Side-chain swaps in a minibinder for a TnsD family protein

The target is a TnsD family Tn7-like transposition protein from Escherichia coli.

Target sequence: DRNRSHWSTSKTPSYTKSVSWQHHRGFSLASIAEKNSLSEGAVSSVISSCYGLCSWRKKCKKDSLRRRHKQKILRFIHNQSVSITRKLVKESCYASFYWLNKHECDWLNSCLPKTIRCYKNKRVDWSERDIISSSLINDVLSQGQYSMSLTSLDALLGGHGWLLKYRDKLPMTMILLRKMELIK

Starting minibinder: SEEELKELQEELEKSKKELEELKKRTEEVDLSSEEASIITNEIDKIVDKIFDQRISIIFFILSS

Modelled complex:
Amino acid sequence: DRNRSHWSTSKTPSYTKSVSWQHHRGFSLASIAEKNSLSEGAVSSVISSCYGLCSWRKKCKKDSLRRRHKQKILRFIHNQSVSITRKLVKESCYASFYWLNKHECDWLNSCLPKTIRCYKNKRVDWSERDIISSSLINDVLSQGQYSMSLTSLDALLGGHGWLLKYRDKLPMTMILLRKMELIK
Amino acid sequence: SEEELKELQEELEKSKKELEELKKRTEEVDLSSEEASIITNEIDKIVDKIFDQRISIIFFILSS
Repeated sequence: DRNRSHWSTSKTPSYTKSVSWQHHRGFSLASIAEKNSLSEGAVSSVISSCYGLCSWRKKCKKDSLRRRHKQKILRFIHNQSVSITRKLVKESCYASFYWLNKHECDWLNSCLPKTIRCYKNKRVDWSERDIISSSLINDVLSQGQYSMSLTSLDALLGGHGWLLKYRDKLPMTMILLRKMELIK
Repeated sequence: SEEELKELQEELEKSKKELEELKKRTEEVDLSSEEASIITNEIDKIVDKIFDQRISIIFFILSS
């Protein structure tokens, strides 16, 4: 190559193979430079010459990460004896769920059951709930926990204001709370 | 020499075939989570090996 040869001062030094090998193994530019008695600029120049290979390797490692996330989800689903929900998977495999929801949403949706509509379209049996919640409060009292606050009892029974929100539907429970002097 | 380059290219082709076989195994329906993890680690190793092989071929050609 006449145009290249008459003023090319750059030769590929014998250390070029060693530098590329060390970069491939994940060593920093500074570490590679020190190990090979090179400037960081020389190291960077060799790495830039191999950029296409670096891009290919990076893509392959991302594909492996994708496979690992998918396998974590499949392992969790396979090991469950109960019905799988999207929420259960999200809470148990958060990092993989989040990554897959961002990068492989269609696959994630295909391996999870369809979201059950969360609206309570069927009628709530408030008489049954009243019996269950009053029974739970009685159990708490039988365990000697007389100092529980209304907020603590609400948290035990389903959370944040549930008892007061539906007080008109829970007469037995309200009778107990009045006996405990937690409501008027 | 031309023979050394041919040997490097043949080793690269063997490694590429191994990679494709490992990828096919990851698509098997009955693959356990442990088997999938092992195969994924092997894929990462062969990817690194192919990277090195391609680097060696590039430098061989540049030094010719």

All structures and outcomes here are computed predictions, untested by experiment.

The first trial makes D44F and F51G in the binder's second helix. Asp44 hydrogen-bonds to target Ser64 and forms a salt bridge with Arg68, while Phe51 rests against target Leu53, Cys54 and Arg57. The variant ranks far lower, and no reliable placement on the target emerges. Losing a charge pair, losing a hydrophobic ring, or putting flexible glycine in a helix could each be responsible. The starting design remains the parent.

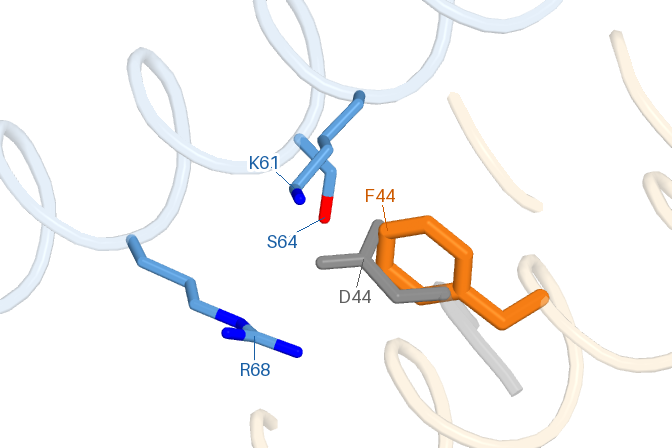
D44F near target Lys61, Ser64 and Arg68, with the old side chain gray, the new one orange and target residues blue. In every panel, a dashed line is a polar contact in that particular model; only those that persist from model to model count as bonds in the text.

Next come K49I and D52W, replacing charged second-helix residues that have no lasting contact with the target. The swaps are predicted to be beneficial, and this becomes the parent. The binder repositions, with Ile49 meeting target Val19 and Trp52 lying against target Ser28, Leu29, Ile32 and Ile47. The pair probably helps by covering hydrophobic surface that the charged side chains left unused.

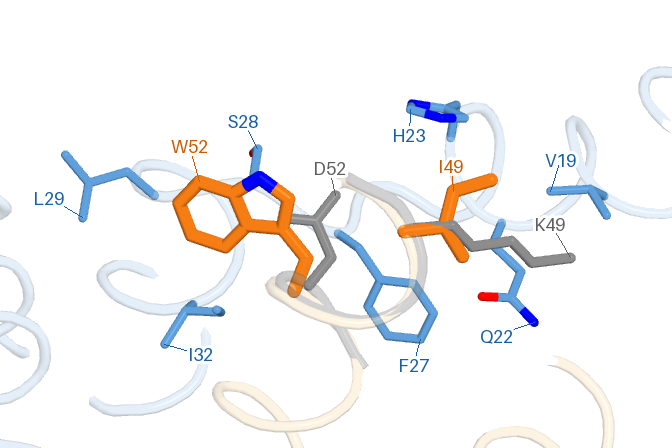
D52W and K49I near target Val19, Leu29 and Ile32, with the old binder overlaid on the new pose.

Trial 3 pairs S33Q with E42L. In the binder's loop, Ser33 hydrogen-bonds to target Arg75; in its second helix, Glu42 grazes target Tyr15. By the model, the variant is much less likely to bind, so it is dropped. Gln33 reaches the backbone of target Leu74 and Arg75, Leu42 finds no partner, and the binder moves. A longer loop side chain may disturb the fit, though neither swap is tested alone.

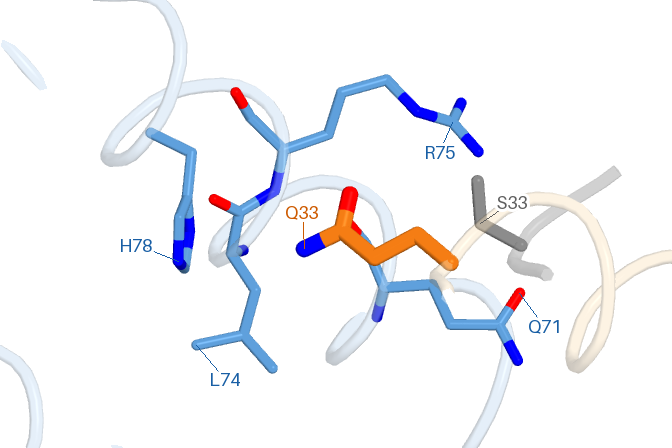
S33Q near target Gln71, Leu74, Arg75 and His78.

F59E and L62V alter the far end of the second helix. Phe59 sits in a largely hydrophobic patch of target Ile32, Asn36, Leu38, Val43 and Val46, and Leu62 brushes that same valine, Val46. The pair is predicted to be severely damaging and is discarded. The binder shifts, Glu59 hydrogen-bonds to target Tyr15 and Thr16, and Val62 skims Tyr15. A carboxylate presumably suits the original patch poorly.

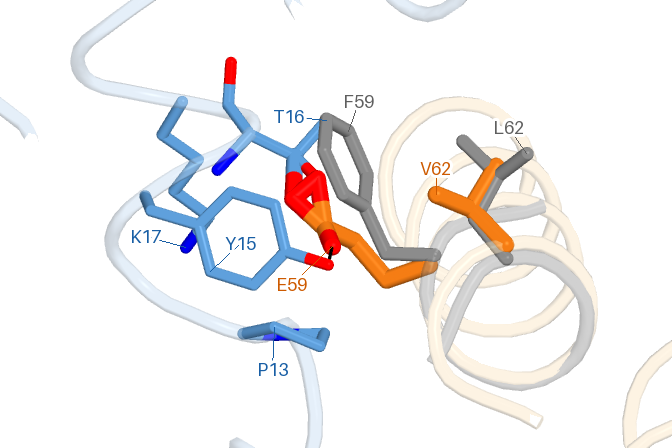
F59E and L62V near target Pro13, Tyr15 and Thr16, with the old binder overlaid on the new pose.

Trial 5 combines I38M, at a binder position without stable target contact, with F59Y, which adds a hydroxyl to the ring in that patch. It ranks lower, and the parent stays. Met38 remains unengaged, while the binder docks differently, with Tyr59 hydrogen-bonding to target Asp139. The hydroxyl may be hard to accommodate at the original site.

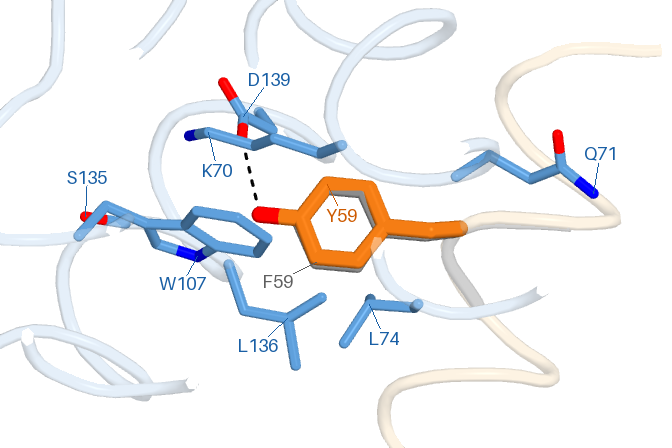
F59Y near target Leu74, Leu136 and Asp139, with the old binder overlaid on the new pose.

T40S, D48A and F59K follow. Binder Thr40 touches target Ser64 and Arg68, Asp48 forms salt bridges with target Arg57 and Lys61, and Phe59 occupies its patch. The set is predicted to be strongly deleterious and is abandoned. In an altered pose, Ser40 hydrogen-bonds to target Arg67, Ala48 meets target Phe27, and Lys59 reaches only the backbone of target Asn36. The lost salt bridges and hydrophobic cover are both plausible causes.

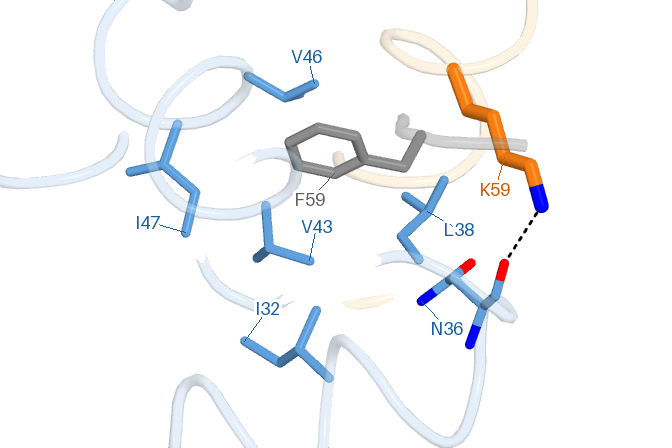
F59K near target Ile32, Asn36, Leu38, Val43 and Val46.

F51Y alone modifies the binder ring lying against target Leu53 and Arg57. It is predicted to be tolerated, without gain, so Phe51 stays. Tyr51 keeps the same partners, suggesting that the ring does the work and the hydroxyl adds little.

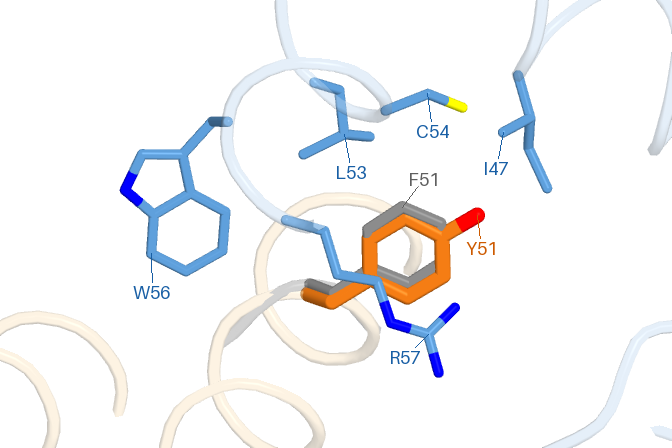
F51Y near target Leu53 and Arg57.

Trial 8 makes R25L in the binder's first helix, where Arg25 lies against target Trp7 and Tyr15 and hydrogen-bonds to the tyrosine. The variant ranks far lower and is rejected. Leu25 holds neither aromatic residue, and the binder slips. Arginine's reach and flat, hydrogen-bonding tip probably supply what leucine cannot.

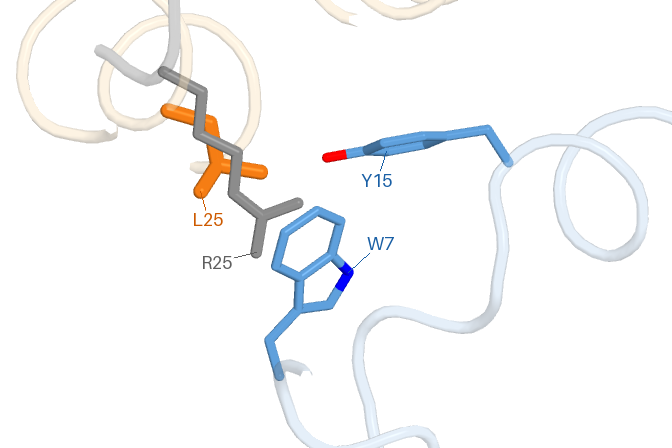
R25L near target Trp7 and Tyr15.

S37Q lengthens a residue early in the second helix that only skims target Gln71. By the model this design is more likely to bind, and it becomes the parent. Gln37 hydrogen-bonds to target Arg75, and binder Leu31 settles against target Lys70, Gln71 and Leu74. The longer polar side chain may help seat the neighboring loop.

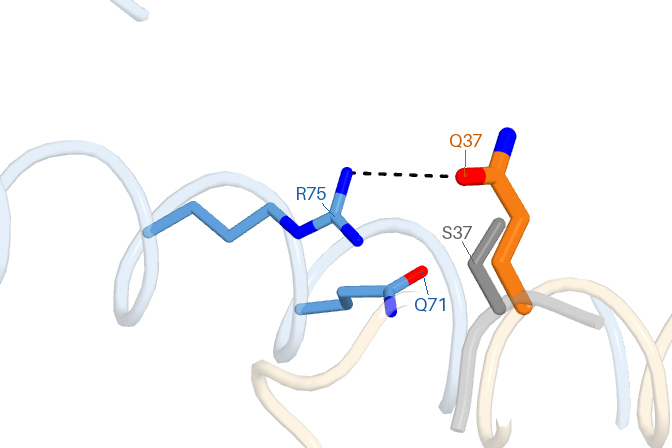
S37Q near target Gln71 and Arg75.

Trial 10 brings L8F, E42D and F59I. Leu8, in the first helix, touches target Phe27; Glu42 grazes target His6, Tyr15 and Ser18; and Phe59 still fills its patch. The combination is predicted to be advantageous, and all three swaps carry forward. As the binder resettles, Phe8 brushes target Lys35, Asp42 meets target Val19, and Ile59 contacts target Asn36, Val43 and Val46. Binder Trp52 now reaches target Phe27. Isoleucine keeps position 59 nonpolar, which probably suits the patch, but no single swap can be credited.

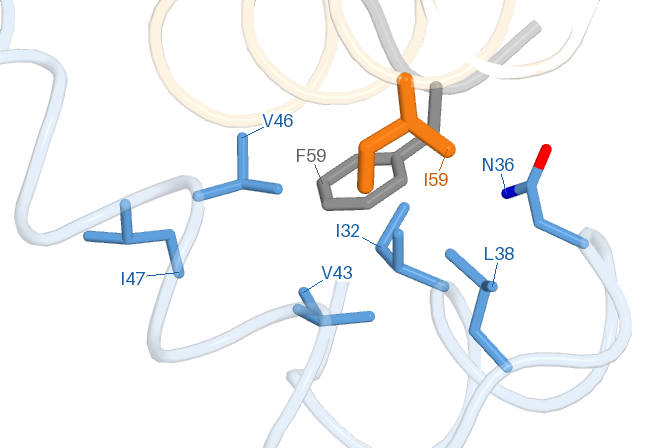
F59I near target Asn36, Val43 and Val46.

S32D changes a loop serine that hydrogen-bonds to target His78 and, through its own backbone, to target Arg75. The prediction is neutral, leaving the parent in place. Asp32 preserves these bonds and also touches target Leu74, so either small polar residue appears to serve.

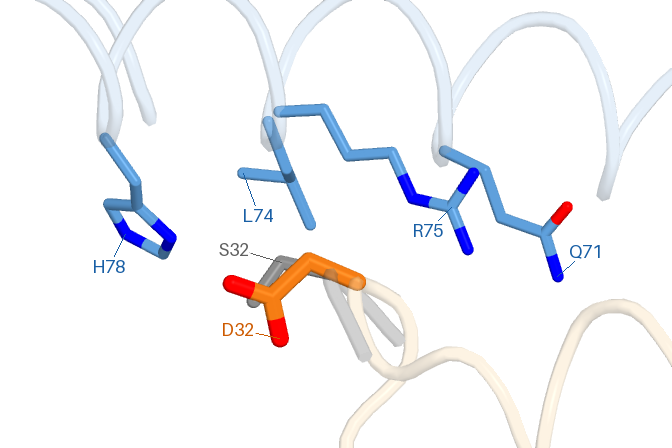
S32D near target Leu74, Arg75 and His78.

Trial 12 makes S33K, D42E and D48E. Ser33 makes backbone hydrogen bonds to target Gln71 and Arg75, Asp42 touches target Val19, and Asp48 pairs with target Arg57 and Lys61. The variant ranks lower and is set aside. Glu48 retains the salt bridges, but Glu42 disengages. Lys33 leans on target Leu74 and Arg75 without the serine's bonds, and binder Leu31 loses contacts. As with glutamine, a long residue at 33 may unsettle the loop, though the other swaps could contribute.

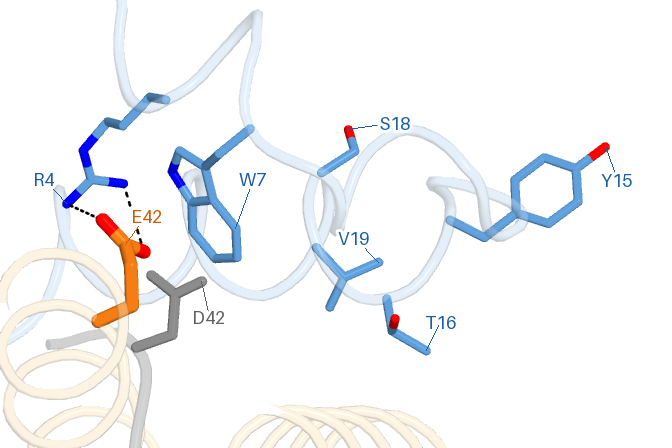
D42E near target Tyr15, Ser18 and Val19.

E35F, Q53N and I55M all fall in the second helix. Glu35 touches target Pro13 and Tyr15, Gln53 has no regular partner, and Ile55 contacts target Ile47 and Leu53. Together they are predicted to be deleterious, and none is kept. Phe35 retains only target Tyr15, Asn53 meets target Phe27, and Met55 adds target Cys50. Some loop hydrogen bonds to target Gln71 and Arg75 vanish, but the contacts do not clearly explain the result.

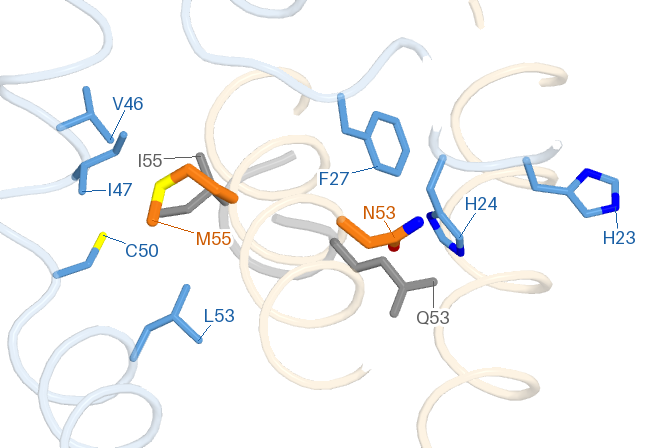
I55M and Q53N near target Phe27, Ile47, Cys50 and Leu53.

S32D returns alongside Q37I. Ser32 bonds to target Arg75 and His78, while Gln37 in this parent only grazes target Gln71 and Arg75. The variant ranks about level, and the parent stands. Asp32 behaves as before, and Ile37 rests on target Arg75. New hydrogen bonds from binder Ala36 and Thr40 to target Gln71 may offset those lost by the loop. Glutamine at 37 is apparently dispensable here.

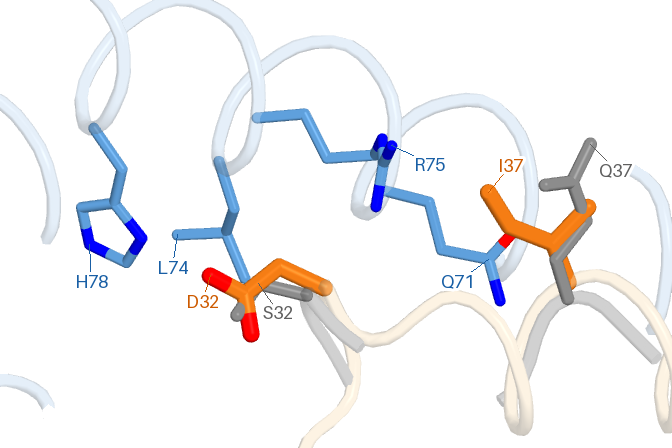
S32D and Q37I near target Gln71, Leu74, Arg75 and His78.

In the first helix, E10R replaces a residue with no persistent target contact, and T26Q one that brushes target Arg67. By the model, binding is about as likely as before, so neither is adopted. Arg10 stays unengaged, while Gln26 lies against target Arg67, which loses its hydrogen bond to binder Thr40. These positions seem peripheral.

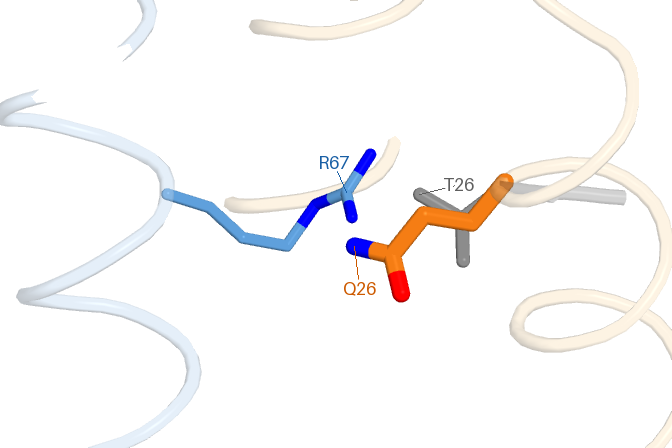
T26Q near target Arg67.

Trial 16 makes T40V and R54N. Binder Thr40 touches target Ser64 and Arg68 and hydrogen-bonds to Arg67, while binder Arg54 lies against target Leu53. The pair is predicted to be neutral, and the parent is unchanged. Val40 and Asn54 keep the same neighbors, suggesting that shape matters more than the hydroxyl at 40, and that 54 needs no charge.

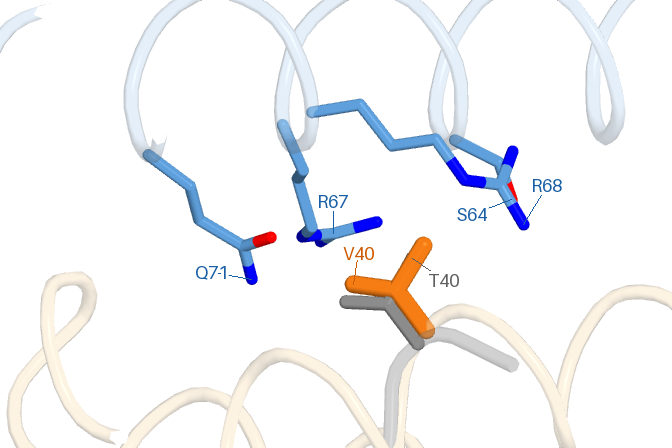
T40V near target Ser64, Arg67 and Arg68.

The best design overall comes from trial 10 and carries L8F, S37Q, E42D, K49I, D52W and F59I. It ranks far higher than the start, with a confidently predicted interface.

Final minibinder: SEEELKEFQEELEKSKKELEELKKRTEEVDLSSEEAQIITNDIDKIVDIIFWQRISIIIFILSS

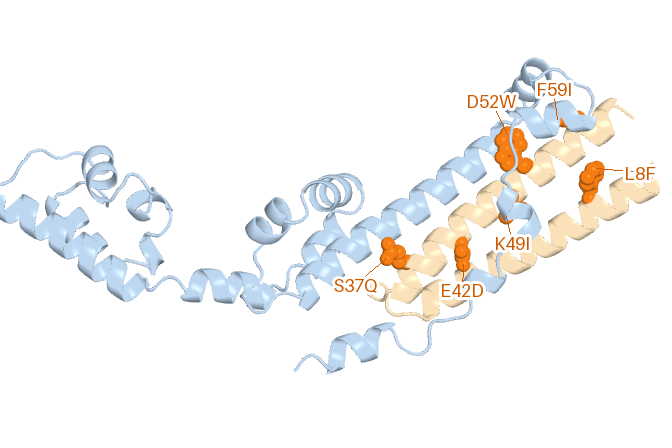
The final complex, with the target pale blue, the binder pale orange and side chains that differ from the start as orange spheres.

The predictions favor a second helix with two kinds of surface. Acidic residues at binder positions 44 and 48 meet target Arg68, Arg57 and Lys61. Hydrophobic residues run beside and beyond them: Val47 and Ile50 against target Trp56, an aromatic ring at 51 against target Leu53, Trp52 (introduced with Ile49) against target Leu29, Ile32 and Ile47, and a nonpolar residue at 59 against target Val43 and Val46. The predictions also favor binder Arg25 beside target Tyr15, small polar loop residues at 32 and 33 near target Arg75, and a side chain longer than serine at 37.

The clearest swap to avoid is leucine for Arg25. Charge or a hydroxyl at 59, long side chains at 33, glycine at 51 and removal of the acid at 44 or 48 also appear only in lower-ranking designs, although always alongside other swaps.